# Reading a Nanobody Interface on an Acyl Carrier Protein

A single lysine gives this binding site its character: it is the one basic side chain on a surface otherwise made of acidic, polar and small hydrophobic residues. The surface belongs to acyl carrier protein from *Paraburkholderia*, a member of the family that carries growing acyl chains in fatty acid synthesis. The binder is a nanobody, and both chains are numbered sequentially as shown.

Target, acyl carrier protein (possibly one domain of it): MQTNIEERVKKIIAEKMDIPATGISNGASLVADIGCDSLDLLELVMDVEDEFGLEISDEGAEKLQTVQQVIDYVMAEVAA

Starting nanobody: EVQLVESGGGLVQAGGSLRLSCVASGIISSLDNAAWYRQPPGNERDWVATIIPDYTNYADSVKGRFTVSRDNAKNTLYLQMNSLEPEDTATYYCWDIRNGIWGQGTLVTVSS

Here is the predicted structure of the unmutated complex.
Amino acid sequence: MQTNIEERVKKIIAEKMDIPATGISNGASLVADIGCDSLDLLELVMDVEDEFGLEISDEGAEKLQTVQQVIDYVMAEVAA
Amino acid sequence: EVQLVESGGGLVQAGGSLRLSCVASGIISSLDNAAWYRQPPGNERDWVATIIPDYTNYADSVKGRFTVSRDNAKNTLYLQMNSLEPEDTATYYCWDIRNGIWGQGTLVTVSS
Repeated sequence: MQTNIEERVKKIIAEKMDIPATGISNGASLVADIGCDSLDLLELVMDVEDEFGLEISDEGAEKLQTVQQVIDYVMAEVAA
Repeated sequence: EVQLVESGGGLVQAGGSLRLSCVASGIISSLDNAAWYRQPPGNERDWVATIIPDYTNYADSVKGRFTVSRDNAKNTLYLQMNSLEPEDTATYYCWDIRNGIWGQGTLVTVSS
């Protein structure tokens, strides 16, 4: 299993959105709580793909609405 | 065909317990990577709990009260809910992480 996927996902979000990683709640909505707009979401998905060596379909990306959903998706894909 | 079916919801008094079930079938041959969400009336769907091999996590609001588990032989996901509060009132959904498939939902109403 890859090292601390939760921490790596939160780091990506923190750097993209210029906020402290320690302030990111797992249940936080990317739009409503973190404040991502549509460009931020596209860039976030791309950064996650690059970090973990994944390909995330447009349909799959649309379903990722919270920090935990991103973590869960990455965890499930890496374990496969 | 039916893919995810939640059950076990109902009316319960505050302080009570319920156990929800989610049964997978069809293209979901294994519910290895799953989560529970809930949608309170008039609100967005909130994450509740996640279970993946070697990884389990819970929303802060339910830690210590809810337990997620899985029975691989029955292809079934469970959510044990204890010490229920009126704020837990919601439609509860299971979520297949890899396929991105929601269940139909089961309503839980917690009365004072």

The lysine is Lys63 of the target. In the starting model, the binder's Trp95 packs against it and the backbone of the binder's Gly100 hydrogen-bonds to it, both from CDR3. Nearby, target Asp72 receives Thr50 and Ile52 from CDR2 and Ile97 from CDR3. Target Met75 and Ala76 form a greasier patch, met by Ile52, Tyr55, Asn33 and Arg98 of the binder. Framework residues Tyr37 and Trp47 cover target Gln69, Asn26 and Gln68.

All structures here are modelled, and whether a replacement helps, harms or leaves binding alone is likewise a computed judgement, not a measurement. Each candidate is compared with the best design so far, called the template.

## p.Thr50Tyr + p.Arg98Asn

Verdict on the p.Thr50Tyr + p.Arg98Asn candidate: a predicted binder much impaired, so the template stays. In the template, Thr50 hydrogen-bonds to target Asp72 and Arg98 lies against target Ala76. The model finds no reliable position for either new side chain. One plausible cost is the loss of arginine's positive charge beside an acidic helix.

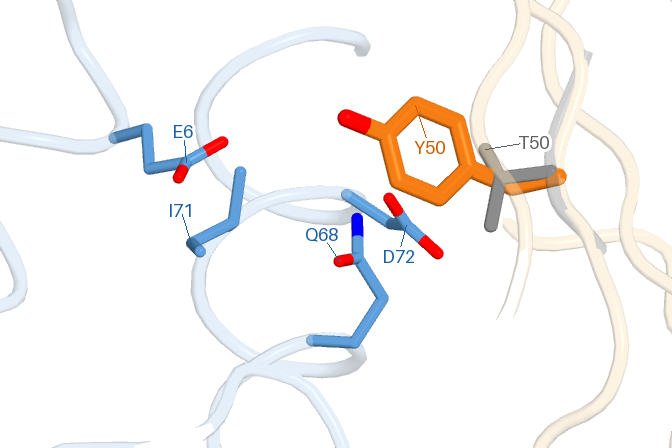
The p.Thr50Tyr replacement laid onto the earlier pose, with the old side chain gray, the new one orange and target residues, including Gln68 and Asp72, blue. Only one of the repeated predictions is pictured each time, with dashes for its possible hydrogen bonds; only those that persist from model to model count as bonds in the text.

## p.Ile52His + p.Arg98Tyr

Bearing p.Ile52His + p.Arg98Tyr, the binder is predicted to bind the target less strongly, and the template is retained. Ile52, in CDR2, packs against target Asp72 and Met75, while Arg98 again covers Ala76. Neither replacement can be placed with confidence. Histidine is more polar than isoleucine, which probably suits Met75 less well.

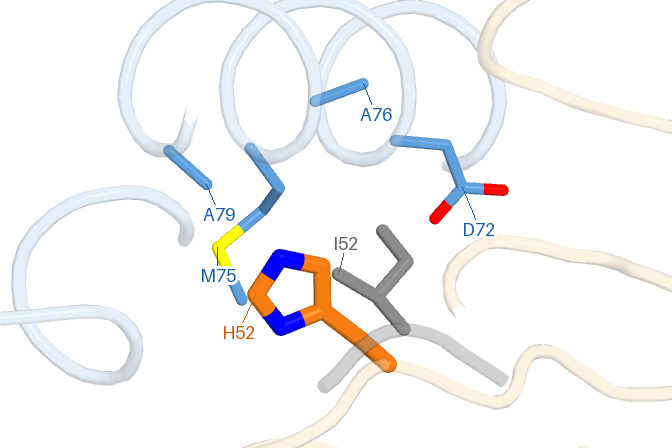
The p.Ile52His replacement near target Asp72, Met75 and Ala76.

## p.Ala35Lys + p.Tyr55Thr

The p.Ala35Lys + p.Tyr55Thr candidate should bind the target far less avidly than the template, which remains in use. Ala35, in CDR1, only grazes target Asp72; Tyr55, in CDR2, hydrogen-bonds to Gln68 and packs on Met75. The new contacts are unresolved. Lysine is much larger than alanine, and position 35 may lack room for it.

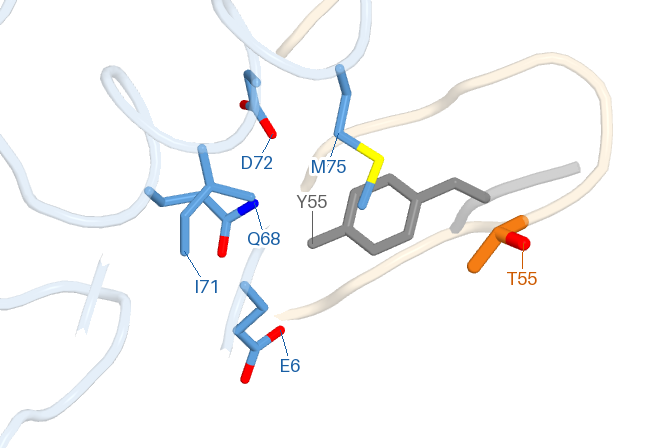
The p.Tyr55Thr replacement laid onto the earlier pose, near target Gln68, Asp72 and Met75.

## p.Ile52Gly + p.Asn57Ser

With p.Ile52Gly + p.Asn57Ser in place, the binder is expected to underperform the template, which is kept. Ile52 supplies hydrophobic contact to target Met75, and Asn57, also in CDR2, hydrogen-bonds to Gln68. What replaces these contacts is uncertain in the model. Glycine has no side chain with which to cover Met75, a likely part of the loss.

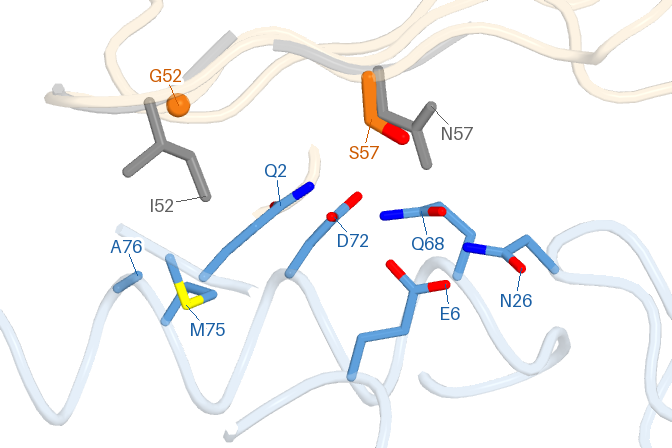
The p.Ile52Gly and p.Asn57Ser replacements near target Gln68, Asp72 and Met75.

## p.Asn99Lys + p.Gly100Leu

Verdict on the p.Asn99Lys + p.Gly100Leu candidate: a greatly improved binder, by prediction, and the new template. Both positions lie in CDR3. Asn99 merely brushes target Lys63, and Lys99 makes no lasting contact. Leu100 keeps the backbone hydrogen bond to Lys63 while its side chain packs on Gly60, Lys63 and Tyr73. The added hydrophobic surface probably helps, though the two replacements are not tested apart.

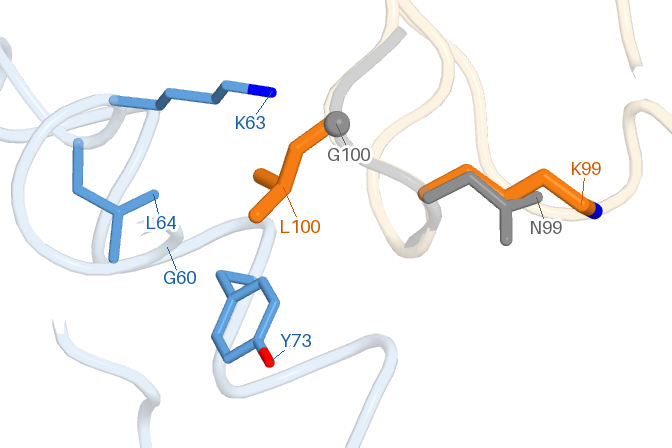
The p.Asn99Lys and p.Gly100Leu replacements near target Gly60, Lys63 and Tyr73.

## p.Ala35Ile + p.Ile97Leu

Bearing p.Ala35Ile + p.Ile97Leu, the binder is predicted to bind the target much less strongly, leaving the template unchanged. Ala35 sits at the edge of target Asp72, and Ile97, in CDR3, packs directly on it. The modelled interface is too uncertain to show what follows. Leucine stays hydrophobic, so the extra bulk at position 35 is one possible cause.

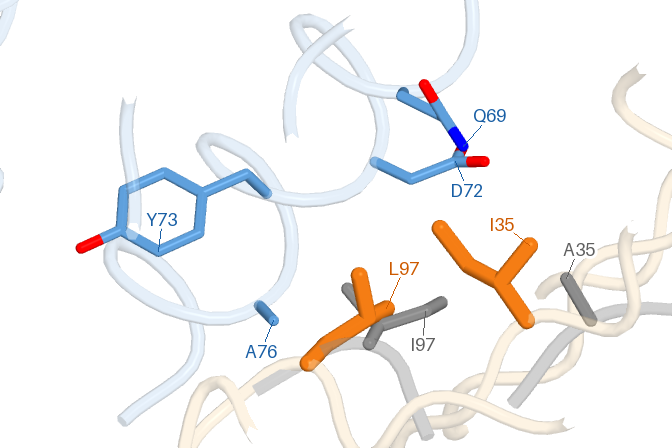
The p.Ala35Ile and p.Ile97Leu replacements near target Asp72, Tyr73 and Ala76.

## p.Thr50His + p.Asn57Thr + p.Trp95Glu + p.Ile97Phe

The p.Thr50His + p.Asn57Thr + p.Trp95Glu + p.Ile97Phe candidate should bind the target far less avidly than the template, which survives. Thr50 and Ile97 both engage target Asp72, Trp95 packs on Lys63, and Asn57 now makes only marginal contact. No new contact can be read with confidence. Glutamate lacks tryptophan's broad aromatic surface, which may matter here.

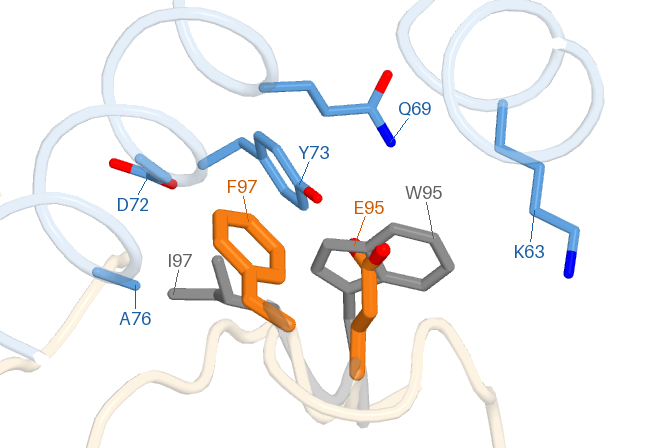
The p.Trp95Glu and p.Ile97Phe replacements laid onto the earlier pose, near target Lys63, Gln69 and Asp72.

## p.Asn33Thr + p.Thr50Pro + p.Tyr55Leu + p.Leu100Lys

With p.Asn33Thr + p.Thr50Pro + p.Tyr55Leu + p.Leu100Lys in place, the binder is expected to fall far behind the template, which is not replaced. The old side chains meet target Ala76 (Asn33), Asp72 (Thr50), Gln2 and Met75 (Tyr55), and Gly60, Lys63 and Tyr73 (Leu100). The new arrangement is unresolved. Lys100 would bring a second positive charge towards Lys63, a likely source of repulsion.

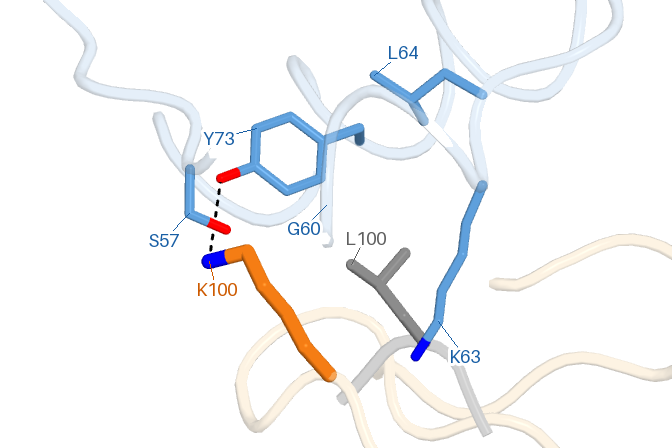
The p.Leu100Lys replacement near target Gly60, Lys63 and Tyr73.

## p.Asn33Lys + p.Thr50Pro + p.Asn57Gly + p.Ile97Pro

Verdict on the p.Asn33Lys + p.Thr50Pro + p.Asn57Gly + p.Ile97Pro candidate: a severely impaired binder, as modelled, so the template holds. Asn33 touches target Ala76, Thr50 and Ile97 converge on Asp72, and Asn57 is peripheral. The replacements have no dependable placement. Proline's side chain cannot hydrogen-bond to Asp72 as threonine's can, which may contribute.

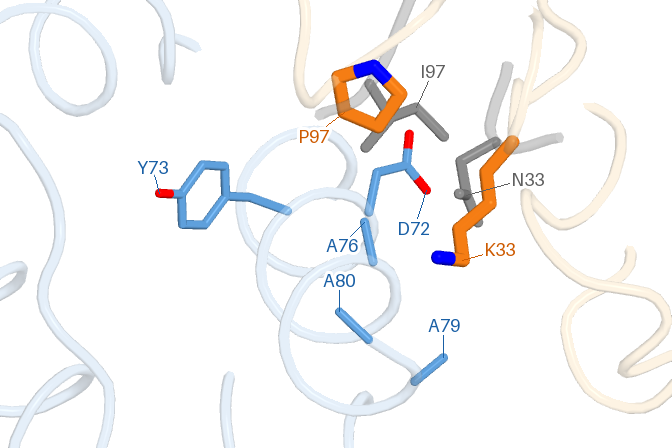
The p.Asn33Lys and p.Ile97Pro replacements near target Asp72, Tyr73 and Ala76.

## p.Ala35Val + p.Thr50Pro + p.Tyr55Val + p.Ile97Val

Bearing p.Ala35Val + p.Thr50Pro + p.Tyr55Val + p.Ile97Val, the binder is predicted to bind the target much less strongly, and the template stands. Thr50 and Ile97 hold target Asp72, Tyr55 packs on Gln2 and Met75, and Ala35 lies at the margin. The new contacts remain unclear. Pro50 again removes a polar partner for Asp72, but no single replacement can be blamed.

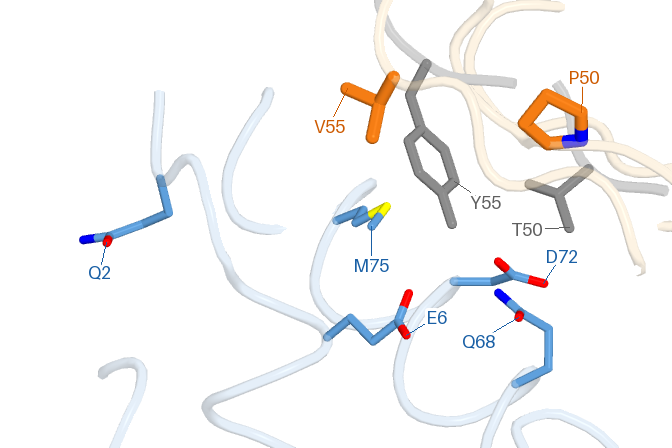
The p.Thr50Pro and p.Tyr55Val replacements near target Gln68, Asp72 and Met75.

## p.Ile28Gly + p.Leu31Ile + p.Thr50Lys + p.Ile52Leu

The p.Ile28Gly + p.Leu31Ile + p.Thr50Lys + p.Ile52Leu candidate should bind the target more avidly than the template, and takes its place. Positions 28 and 31, in CDR1, make no lasting contact before or after. Lys50 exchanges threonine's hydrogen bond for a salt bridge with target Asp72. Leu52 keeps Met75 but leaves Asp72. Trp95 gains Gln69 and Leu100 gains Leu64, while Tyr37 loses Gln69 and the backbone bond from Leu100 to Lys63 disappears. Opposite charges at Asp72 plausibly help, but the gain belongs to the set.

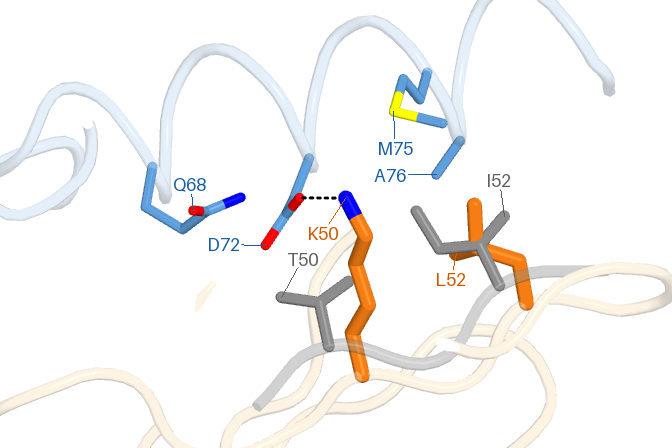
The p.Thr50Lys and p.Ile52Leu replacements near target Asp72, Met75 and Ala76.

## p.Lys50Ser + p.Tyr55Val

With p.Lys50Ser + p.Tyr55Val in place, the binder is expected to outbind the template, and becomes the next one. Ser50 hydrogen-bonds to target Asp72 in place of the salt bridge. Val55 gives up Tyr55's contact with Met75 and gains no steady one. Elsewhere, Tyr37 returns to Gln69, Trp47 reaches Asn26, and Leu52 adds Ala76 to Met75. The smaller side chains may let these neighbours settle closer, though the two changes remain unseparated.

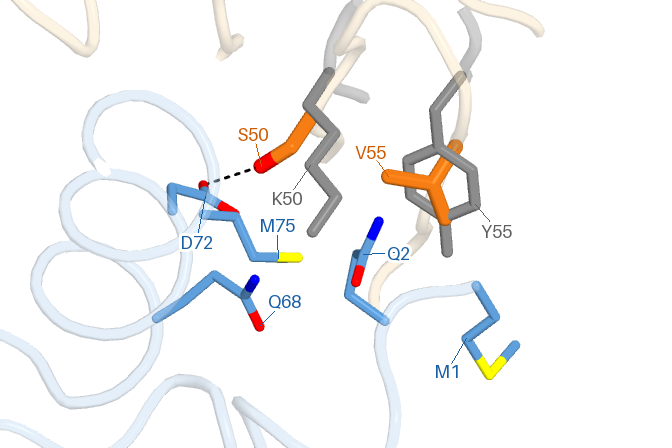
The p.Lys50Ser and p.Tyr55Val replacements near target Gln68, Asp72 and Met75.

## p.Leu52Asn + p.Val55Met + p.Asn57Ile + p.Ile97Phe

Verdict on the p.Leu52Asn + p.Val55Met + p.Asn57Ile + p.Ile97Phe candidate: a much impaired binder, by prediction, and the template is kept. Leu52 packs on target Met75 and Ala76, Ile97 on Asp72; Val55 and Asn57 contribute little. The model does not settle the new contacts. Polar Asn52 is probably a poor match for the hydrophobic patch.

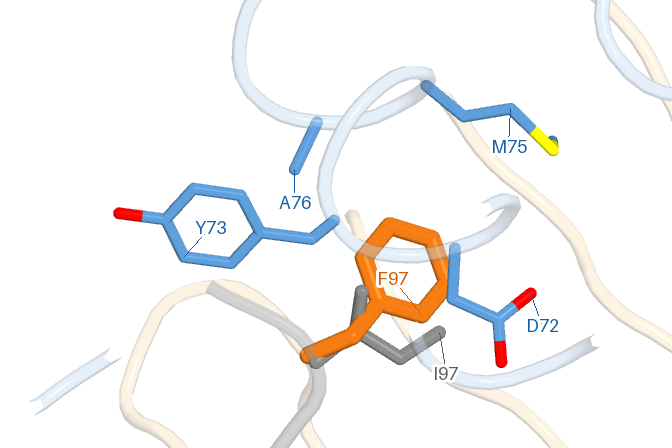
The p.Ile97Phe replacement near target Asp72, Tyr73 and Ala76.

## p.Ser50Thr + p.Leu52Ile + p.Val55Tyr + p.Leu100Gly

Bearing p.Ser50Thr + p.Leu52Ile + p.Val55Tyr + p.Leu100Gly, the binder is predicted to bind the target much less strongly, so the template persists. Thr50 keeps the hydrogen bond to target Asp72 and also packs on it. Ile52 gains Asp72 but loses Ala76, and Tyr55 recovers Gln68 and Met75. Gly100 retains only the backbone bond to Lys63, giving up leucine's packing on Gly60, Lys63, Leu64 and Tyr73. That lost hydrophobic surface probably outweighs the CDR2 gains.

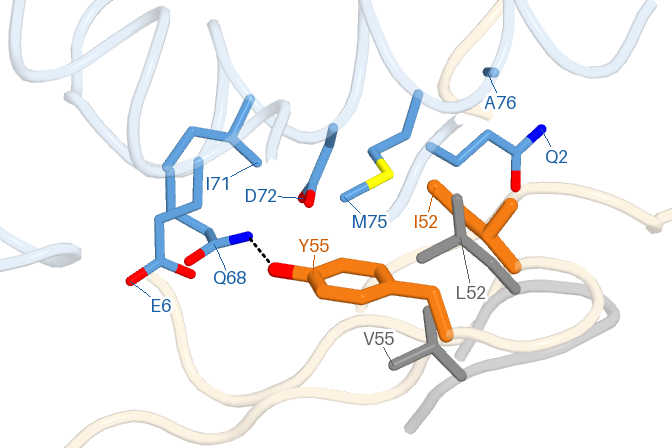
The p.Leu52Ile and p.Val55Tyr replacements near target Gln68, Asp72, Met75 and Ala76.

## p.Asn33Trp + p.Val55Phe + p.Trp95Gln + p.Ile97Tyr

The p.Asn33Trp + p.Val55Phe + p.Trp95Gln + p.Ile97Tyr candidate should bind the target far less avidly than the template, which continues. Yet new contacts abound: Trp33 packs on target Tyr73 and Ala76, Phe55 on Met75 and Ala76, Gln95 hydrogen-bonds to Gln65 and Gln69, and Tyr97 both packs on and hydrogen-bonds to Asp72. The whole pose shifts, however, and Leu52 leaves Met75 while Arg98 leaves Ala76. The larger side chains at 33, 55 and 97 may force this movement.

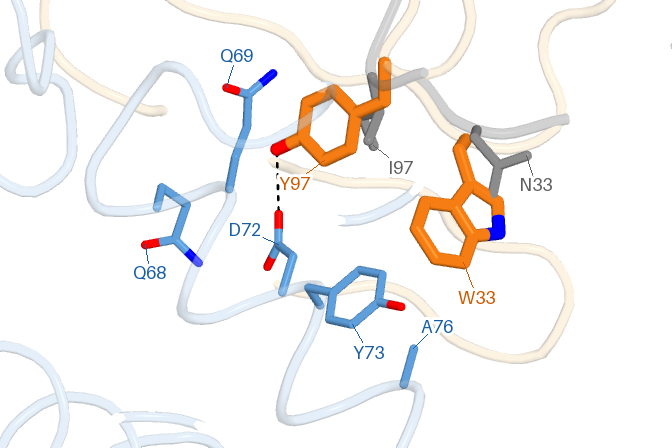
The p.Asn33Trp and p.Ile97Tyr replacements, with the old binder laid onto the new pose, near target Gln69, Asp72, Tyr73 and Ala76.

## p.Ser50Thr + p.Asn57Asp

With p.Ser50Thr + p.Asn57Asp in place, the binder is expected to underperform the template, which is carried through. Thr50 preserves the hydrogen bond to target Asp72 and adds packing, but Leu52 loses Ala76. Asp57 places a negative charge near target Glu6, where repulsion is a likely penalty.

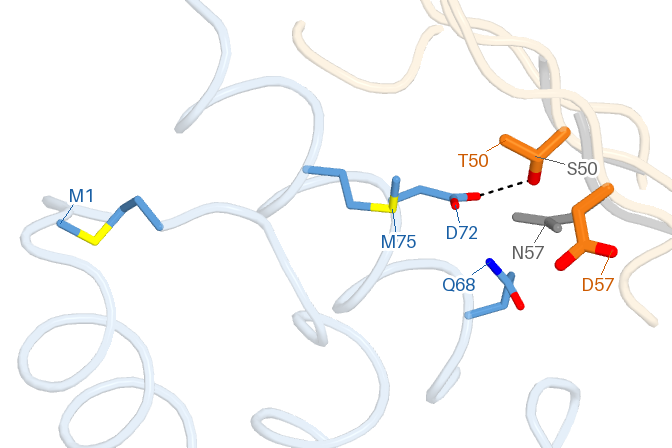
The p.Ser50Thr and p.Asn57Asp replacements near target Gln68, Asp72 and Met75.

## The final design

The best design overall is the template set by p.Lys50Ser + p.Tyr55Val, predicted to bind far better than the starting nanobody.

Final nanobody: EVQLVESGGGLVQAGGSLRLSCVASGIGSSIDNAAWYRQPPGNERDWVASILPDVTNYADSVKGRFTVSRDNAKNTLYLQMNSLEPEDTATYYCWDIRKLIWGQGTLVTVSS

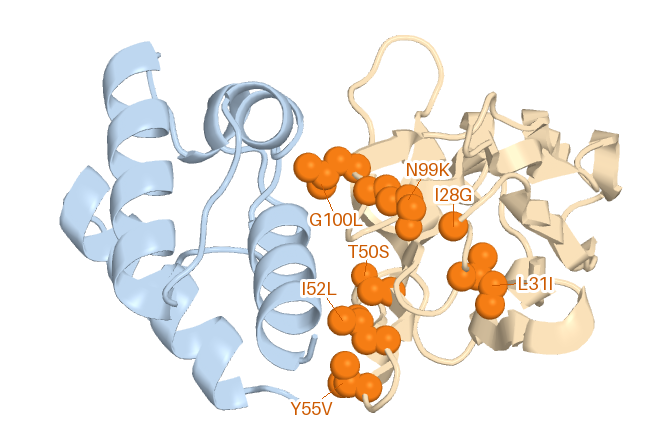
The whole final complex, with the target pale blue, the binder pale orange and side chains that differ from the start shown as orange spheres.

## What this target wants from a binder

The predictions favor a hydrophobic side chain at binder position 100, where leucine covers Gly60, Lys63, Leu64 and Tyr73 of the target; candidates that put lysine or glycine there fare much worse. At position 50 they favor a small side chain able to hydrogen-bond to Asp72. Serine serves in the best design, lysine is workable, and proline appears only in losing sets. Position 52 calls for a hydrophobic residue against Met75 and Ala76, with leucine in the best design and histidine, glycine and asparagine all in weaker ones.

Around these, the predictions favor keeping Trp95 on Gln69, Ile97 on Asp72, and Arg98 on Ala76, where it also forms a salt bridge with Glu77 in the final model. Asn33, beside Ala76, and Ala35 are likewise best left alone, as is Asn57, where a negative charge would face Glu6. Position 55 needs no strong contact, since valine serves there in the best design.

These lessons carry doubt, because every candidate combines replacements and no position is tested alone. The broader caution is that extra contacts do not guarantee a better prediction, especially when gaining them moves the whole binder.